The target was the DUF4224 domain-containing protein.

Target sequence: METEILSDEELAELTGYKARAYQRRWLIDRHWVFVESRGKRPLVGRMYARMKLGVISPTIADPNPPPAAPAWTPDFSRVN

Starting antibody Fv, numbered sequentially along each chain: VH: QVQLQESGPGLVKPSQTLSLTCSFSGFSLSTDRITVGWIRQPSGKGLEWLAYILLSGLTSYNPSLKSRLTISKDTSKNQVSLKITSVTAADTAVYFCARIVKLILVYWGQGTLVTVSS VL: DIQMTQSTSSLSASVGDRVTITCRASQRIRGYLAWYQQKPGKAVKLLIYYASSLQSGVPSRFSGSGSGTDYTLTISSLQQEDFATYFCQQNFDTPWTFGQGTKLEIK

The predicted pose of the binder on its target:
């Protein structure tokens, strides 16, 4: 199962949050590159994630630029 | 509670590959969705995080070890392993595995000493 | 990489004392900080996660506080079993990093 985009489960594991708002905040706070779907679901590239996590060399092709950060602050007290 | 136990060779010669395993009691990697990390502590020194492996199989490595690390899981043996290639005396340490819950190192094993010596 | 600094490597105290151990991050970590206790011959024990949340089974005399870059672990009334080495650790971003440790010794 080698998709180009991280699954919802993989994103929840990576960020520690199931809620999309908290996932986006986690990515923004750490300067990850991602785009948003129509439902504001974070779309993170698999190859990009592997580079950020130290699996592969940063000389691999550059991902798309990040979207604008949202103006809202999620409630971290409700993690998991 | 969760019980983790590290197993390693004790003594490894320089330039060889160090192989460590983390075994679990009371849990199954295939059914209990365990996330695992590795940490080491050289004698009289601080703790150094090495790697983790997520439920999905996504891995993360400490870049300070310059890609000498490989973490993997073997659900059939109910084990997570860590390999460190091309070891030197600087790799002499107590090695710990730990269960990660919500990205926190919650439950640690007792550690296993690995000495790199001629 | 985020460096964690525990400026005090060793601290002497007596049973009953209030003890504060400090930890500083090289950048803001938004409270993604844990405290651990290490004793010889025993497994490392999680005390505090997310800067101030007490792990299940840890005595209430342990507390954590701080924000931004500056964090503290406080033991309100030191007990004999609390003499150990204490480490802070950030889990804000990889590589996860630890402070050098603070050894709490009997005065």
């Amino acid at each position: 199962m080698e998709t180009e985009i991280l699954s919802d489960e993989e994103l929840a594991e990576l960020t520690g949050y199931k809620a999309r708002a908290y996932q986006r905040r986690w990515l923004i706070d750490r300067h990850w590159v991602f785009v948003e779907s129509r439902g504001k679901r974070p779309l993170v590239g698999r190859m990009y994630a592997r580079m950020k996590l130290g699996v592969i060399s940063p000389t691999i092709a550059d991902p798309n630029p990040p979207p604008a950060a949202p103006a809202w602050t999620p409630d971290f007290s409700r993690v998991n | 509670q969760v019980q983790l136990q590290e197993s390693g060779p004790g003594l490894v010669k320089p330039s060889q590959t160090l192989s460590l395993t983390c075994s679990f009691s009371g849990f199954s990697l295939s059914t209990d969705r365990i996330t695992v990390g590795w940490i080491r502590q050289p004698s009289g020194k601080g703790l150094e995080w090495l790697a983790y492996i997520l439920l999905s199989g996504l891995t993360s490595y400490n870049p300070s070890l310059k890609s000498r690390l490989t973490i993997s899981k073997d659900t059939s043996k109910n084990q997570v392993s860590l390999k460190i290639t091309s070891v030197t005396a600087a790799d002499t340490a107590v090695y710990f595995c730990a269960r990660i819950v919500k990205l926190i190192l919650v439950y640690w094993g007792q550690g296993t000493l690995v000495t790199v010596s001629s | 990489d985020i460096q964690m600094t525990q400026s005090t490597s060793s601290l002497s105290a007596s049973v009953g004392d209030r003890v504060t151990i400090t930890c500083r991050a090289s950048q803001r970590i938004r409270g993604y900080l844990a405290w651990y206790q290490q004793k010889p011959g025993k497994a490392v024990k999680l005390l505090i996660y997310y800067a101030s949340s007490l792990q299940s089974g840890v005595p209430s005399r342990f507390s954590g506080s701080g924000s931004g870059t500056d964090y503290t672990l406080t033991i309100s009334s030191l007990q004999q079993e609390d003499f150990a080495t204490y480490f802070c650790q950030q889990n804000f971003d990889t590589p996860w990093t630890f402070g050098q440790g603070t050894k709490l010794e009997i005065k």

All structures and outcomes described here were computed, and none was confirmed by experiment.

## Heavy L103S

The heavy L103S design came out behind the starting antibody in the prediction. In CDR-H3, Leu103 had rested against target Thr15. Serine was probably too short and polar to replace that contact, although the mutant could not be placed reliably on the target.

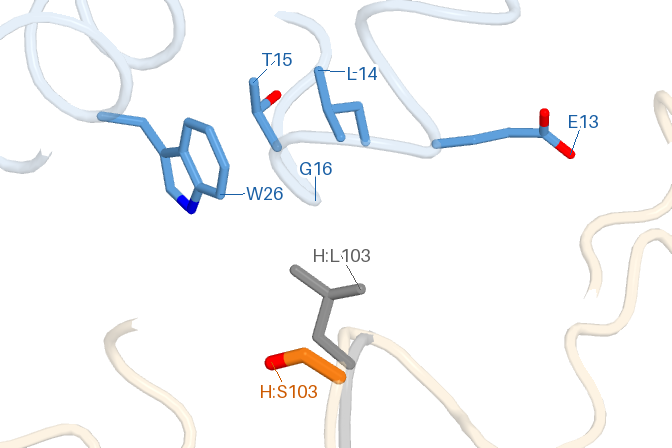
Heavy L103S is overlaid on the parent's pose near target Leu14, Thr15 and Trp26, with the old side chain gray, the new one orange and target residues blue. Only one of the repeated predictions is pictured each time, with dashes for its possible hydrogen bonds; some don't hold up in repeat predictions, and the text doesn't count them.

## Heavy S56G

Heavy S56G, in CDR-H2, was expected to hurt. Ser56 had touched target Glu10 and hydrogen-bonded to target Glu13 through both backbone and side chain. The glycine model was uncertain, but losing a hydroxyl suited to this acidic helix was a plausible cost.

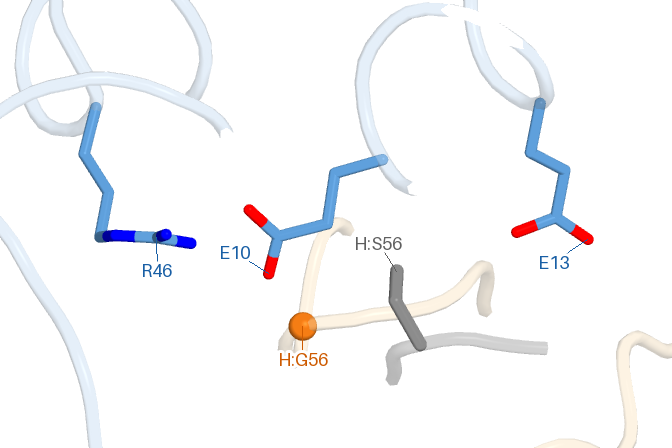
Heavy S56G is shown with target Glu10, Glu13 and Arg46.

## Light R30S/F92Y

The light R30S/F92Y pair was predicted to be deleterious. Light Arg30, in CDR-L1, had formed a salt bridge with target Asp29, while lying near the like charge of target Arg25. Light Phe92, in CDR-L3, had lain against target Asp29 and Arg30. Losing the salt bridge may have outweighed any relief from repulsion, but no dependable structure emerged, and neither mutation could be blamed alone.

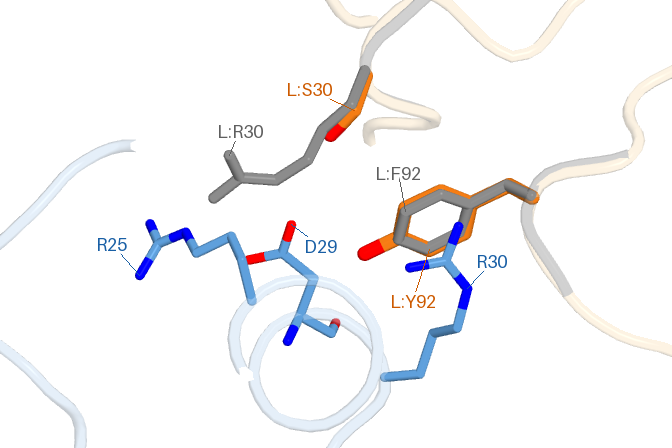
Light R30S/F92Y is overlaid on the parent's pose beside target Arg25, Asp29 and Arg30.

## Light F92G

With light F92G, the design fell behind in the prediction. Besides packing against the target, Phe92 had made a backbone hydrogen bond to target Arg30. Glycine removed the ring and may have loosened the loop, though its placement remained unresolved.

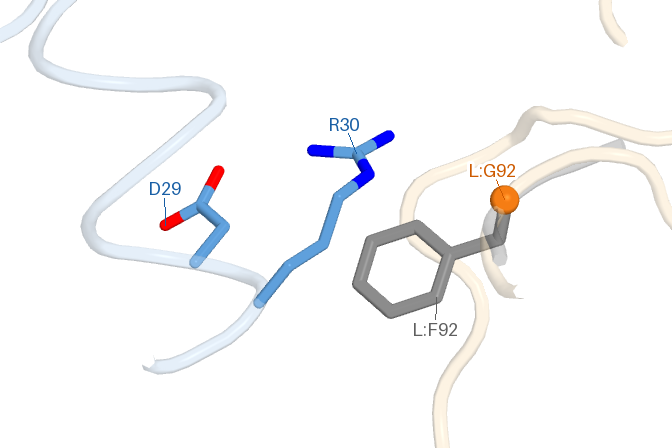
Light F92G is overlaid on the parent's pose beside target Asp29 and Arg30.

## Heavy T59I

Heavy T59I came out far ahead in the prediction and became the parent. Thr59, in CDR-H2, had only grazed target Leu53 and Val55, whereas isoleucine packed against Val55. Keeping the branched shape while exchanging a hydroxyl for a longer hydrocarbon arm probably suited this nonpolar patch.

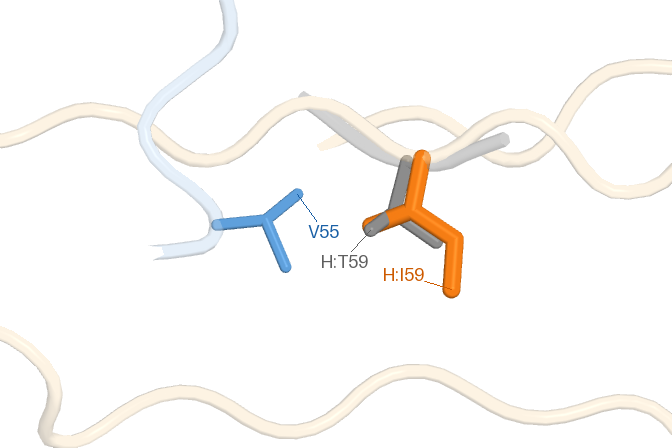
Heavy T59I is shown with target Val55.

## Heavy S60M/light R30H

Combining heavy S60M/light R30H was expected to hurt badly. Heavy Ser60, in CDR-H2, had touched target Leu53 and hydrogen-bonded to its backbone. Methionine lacked the hydroxyl, and a mostly uncharged histidine was unlikely to preserve the light chain's salt bridge to target Asp29. Without a trustworthy model, both explanations stayed tentative.

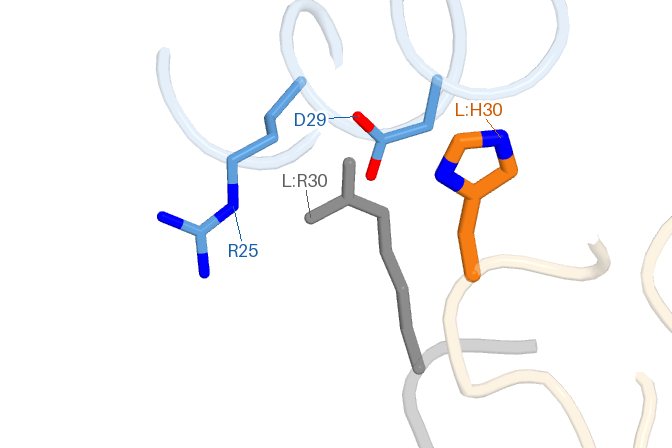
Light R30H is shown with target Arg25 and Asp29.

## Heavy L55S/light F92D

The prediction put heavy L55S/light F92D far behind the parent. In CDR-H2, Ser55 kept leucine's backbone hydrogen bond to target Glu13 and added one from its side chain. Light Asp92 kept its backbone bond but traded the ring's packing for a salt bridge to target Arg30, which now also lay near the like-charged light Arg30. The new polar contacts apparently did not repay the lost packing and added repulsion.

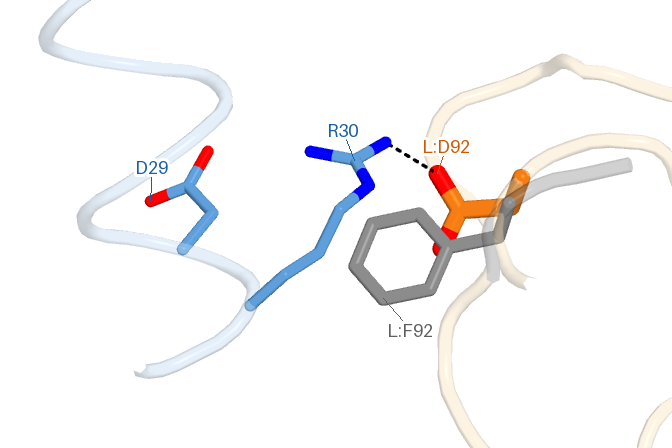
Light F92D is shown with target Asp29 and Arg30.

## Heavy S60F/L103Y

Heavy S60F/L103Y was predicted to be strongly deleterious. Phe60 touched target Leu14 and Leu53 but lost serine's hydrogen bond. Tyr103 exchanged packing against target Thr15 for a hydrogen bond to the backbone of target Leu14. Either ring may have been too bulky for its site.

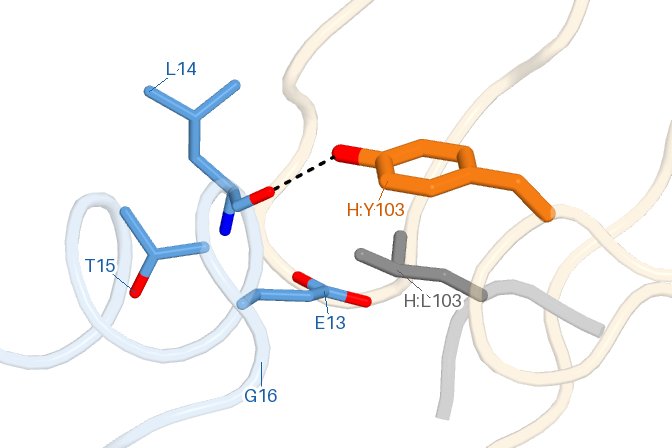
Heavy L103Y is shown with target Glu13, Leu14, Thr15 and Gly16.

## Heavy L54H

The CDR-H2 mutation heavy L54H left the design far behind in the prediction. Leu54 had leaned on target Glu13, whose side chain offers a hydrocarbon stem as well as a charge. A polar, flat histidine may have fitted that surface poorly, but its contacts could not be established.

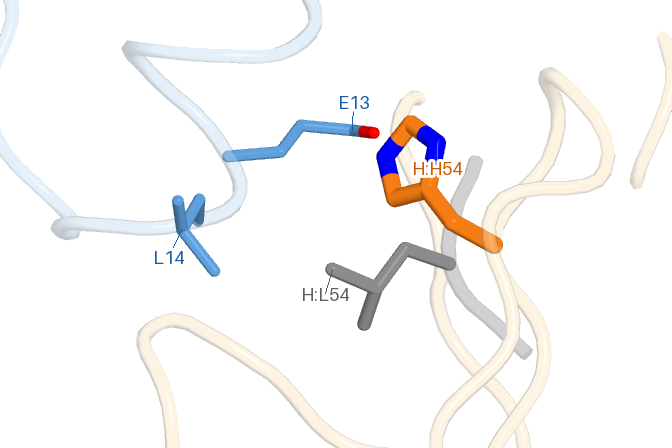
Heavy L54H is overlaid on the parent's pose near target Glu13 and Leu14.

## Heavy L103R

Heavy L103R was expected to hurt. Arginine hydrogen-bonded to the backbone of target Thr15 but gave up leucine's packing against that residue. Together with the serine and tyrosine designs, this suggested a preference for a medium-sized nonpolar side chain.

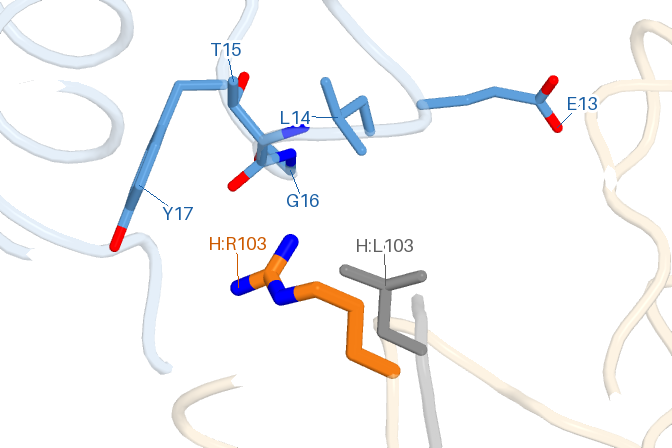
Heavy L103R is shown with target Glu13 through Tyr17.

## Heavy L54I/light R30K

The heavy L54I/light R30K design came out far behind in the prediction. Heavy Ile54 still touched target Glu13, and light Lys30 retained the packing and salt bridge with target Asp29. However, the antibody shifted on the target, and light Asp93 lost contact with target Arg30. The preserved contacts did not explain the outcome, so exact side-chain shape may have mattered at either site.

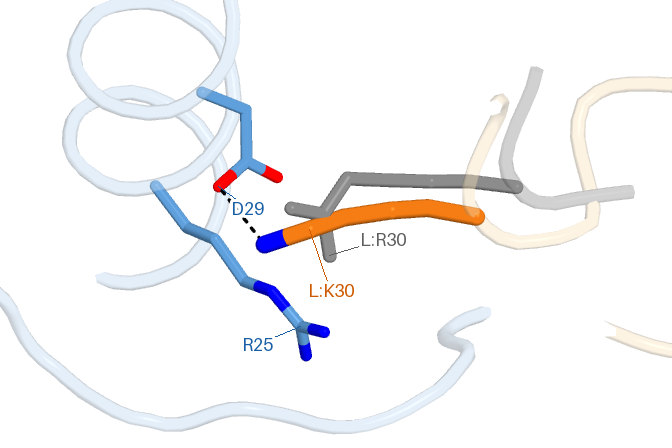
Light R30K is shown with target Arg25 and Asp29.

## Heavy L55S/S60A

Heavy L55S/S60A was predicted to be beneficial, and both mutations joined T59I in the parent. Ser55 again added a hydrogen bond to target Glu13, while Ala60 stayed against target Leu53 without serine's bond to its backbone. That bond appeared dispensable, although neither mutation could be credited alone. The result also pointed to light F92D as the likelier liability in the earlier pairing with heavy L55S.

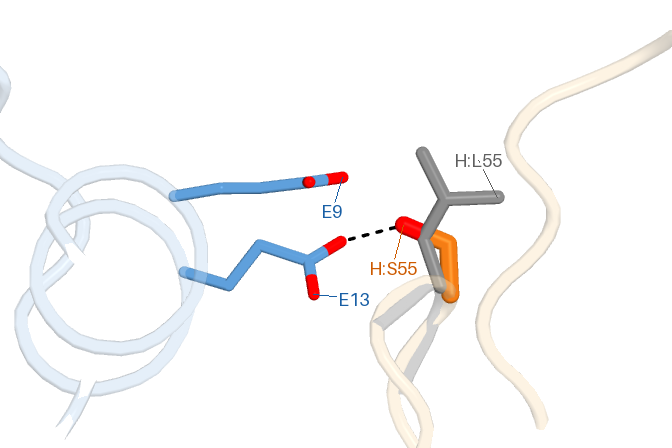
Heavy L55S is shown with target Glu9 and Glu13.

## Light D93Y

In CDR-L3, light D93Y was expected to hurt considerably. Asp93 had made only marginal contact with target Arg30. Tyrosine packed against that residue and hydrogen-bonded to its backbone, and light Tyr32 gained contact with it too. These additions left the outcome unexplained.

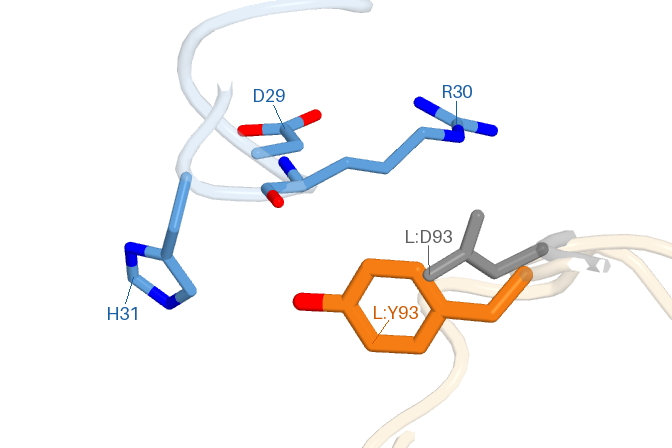
Light D93Y is shown with target Asp29, Arg30 and His31.

## Heavy T35H

The prediction placed heavy T35H ahead, and it was carried into the parent. In CDR-H1, histidine packed against target Glu13, which threonine had scarcely reached. Heavy Leu58 moved from target Glu10 to target Leu14 and Leu53, while heavy Ser55 lost its hydrogen bonds to Glu13. The longer reach of histidine and the nonpolar partners for Leu58 may both have helped.

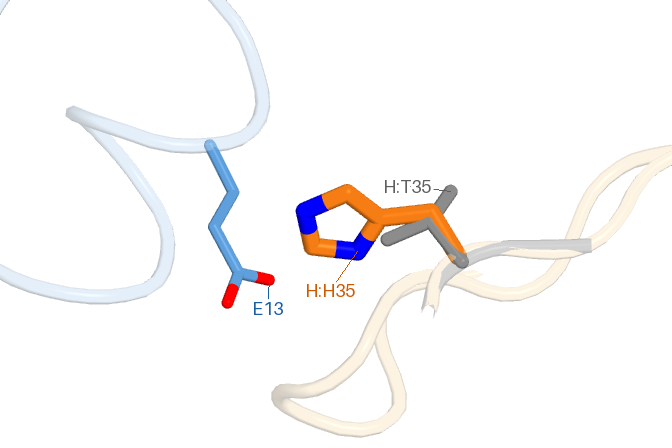
Heavy T35H is shown with target Glu13, the previous parent being overlaid on the new pose.

## Heavy I59W

Heavy I59W was predicted to be deleterious. Tryptophan touched target Val55 as isoleucine had, and heavy Ser55 regained a hydrogen bond to target Glu13, so the contacts offered no clear cause. Isoleucine perhaps supplied enough nonpolar surface without the bulk of an indole ring.

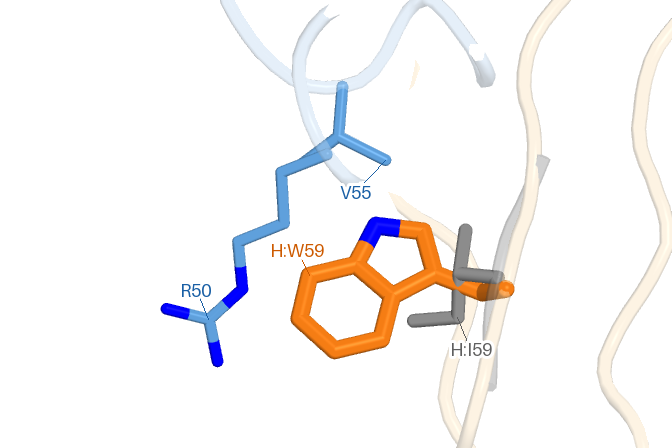
Heavy I59W is shown with target Arg50 and Val55.

## Light F92L

The light F92L design fell far behind in the prediction. Leucine kept the packing and backbone hydrogen bond with target Arg30 but lost contact with target Asp29. Hydrophobicity alone seemed insufficient, and the broad phenyl ring was probably needed to span both residues.

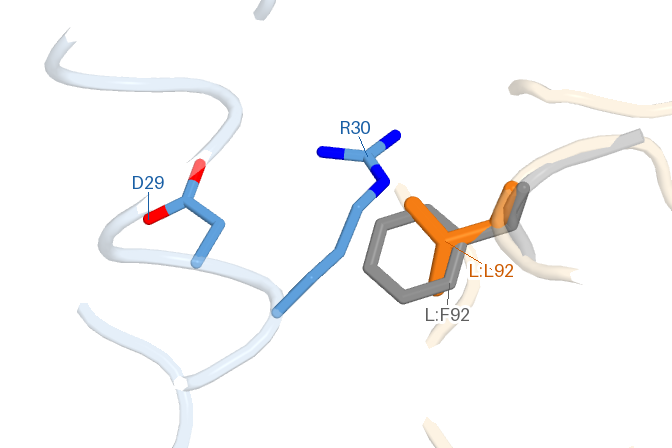
Light F92L is shown with target Asp29 and Arg30.

## Light F92A

Light F92A was expected to hurt severely. No reliable arrangement of the complex was found, but a methyl group could hardly have covered target Asp29 and Arg30 as phenylalanine had, consistent with the glycine and leucine designs.

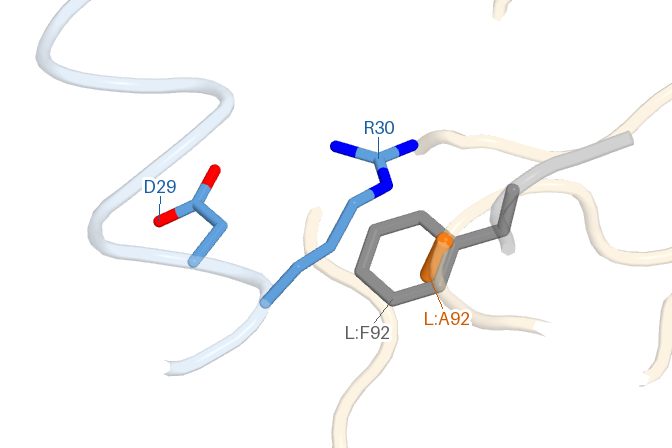
Light F92A is shown with target Asp29 and Arg30.

## Heavy S56N/light F92E

Together, heavy S56N/light F92E were predicted to be highly deleterious. Heavy Ser56 had nestled against target Glu9 and Glu10 while bonding to Glu13, a site that asparagine may have crowded. Light Glu92 replaced the ring beside target Asp29 with a like charge. The model was too uncertain to confirm either effect.

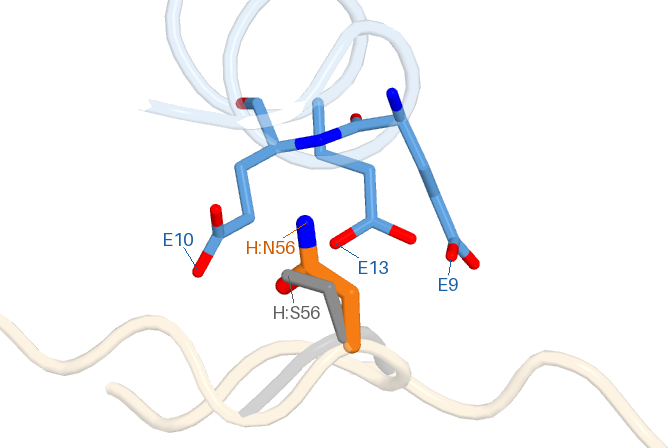
Heavy S56N is overlaid on the parent's pose near target Glu9, Glu10 and Glu13.

## The final design and the target's preferences

The best design carried heavy T35H/L55S/T59I/S60A with an unchanged light chain. It came out far ahead of the start in the prediction, with a confidently modelled interface.

Final sequence: VH: QVQLQESGPGLVKPSQTLSLTCSFSGFSLSTDRIHVGWIRQPSGKGLEWLAYILSSGLIAYNPSLKSRLTISKDTSKNQVSLKITSVTAADTAVYFCARIVKLILVYWGQGTLVTVSS VL: DIQMTQSTSSLSASVGDRVTITCRASQRIRGYLAWYQQKPGKAVKLLIYYASSLQSGVPSRFSGSGSGTDYTLTISSLQQEDFATYFCQQNFDTPWTFGQGTKLEIK

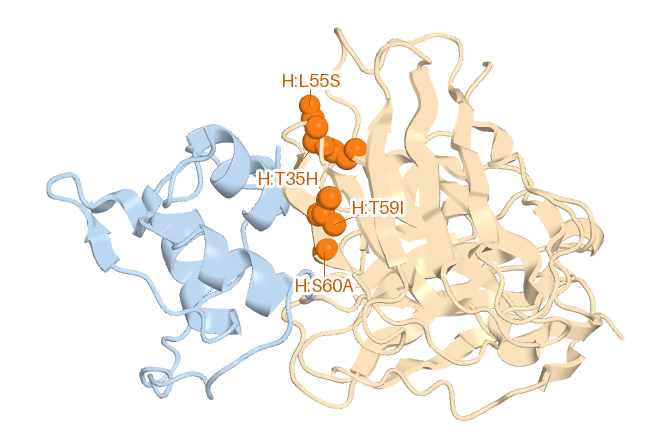
The final complex is shown with the target pale blue, the antibody pale orange and the side chains that differ from the start as orange spheres.

At the target's acidic helix, the predictions favored close packing and polar partners around Glu13: leucine at heavy 54, histidine at heavy 35 and a small hydrogen-bonding serine at heavy 56. Heavy Arg33, never varied, formed salt bridges with target Glu9 and Glu13.

At the nonpolar patch of target Leu14, Leu53 and Val55, they favored isoleucine at heavy 59 over threonine or tryptophan, alongside the unchanged heavy Leu58 and Tyr61. Alanine at heavy 60 and serine at heavy 55 were supported only as a pair. Leucine remained preferred at heavy 103, although its contact with target Thr15 was not evident in the final model.

On the light chain, the predictions favored phenylalanine at 92, across target Asp29 and Arg30, and aspartate over tyrosine at 93. Light Arg30, paired with target Asp29, appeared worth keeping, though it was only mutated in combinations. Light Arg30, Tyr32 and Tyr50, with heavy Lys102, also contacted the target's stretch from Trp72 to Val79.

The predictions argued against shrinking or charging light 92, putting histidine at heavy 54 or glycine at heavy 56, and trading packing for polar contacts at heavy 103. Less certainly, they also disfavored a bulky side chain at heavy 60.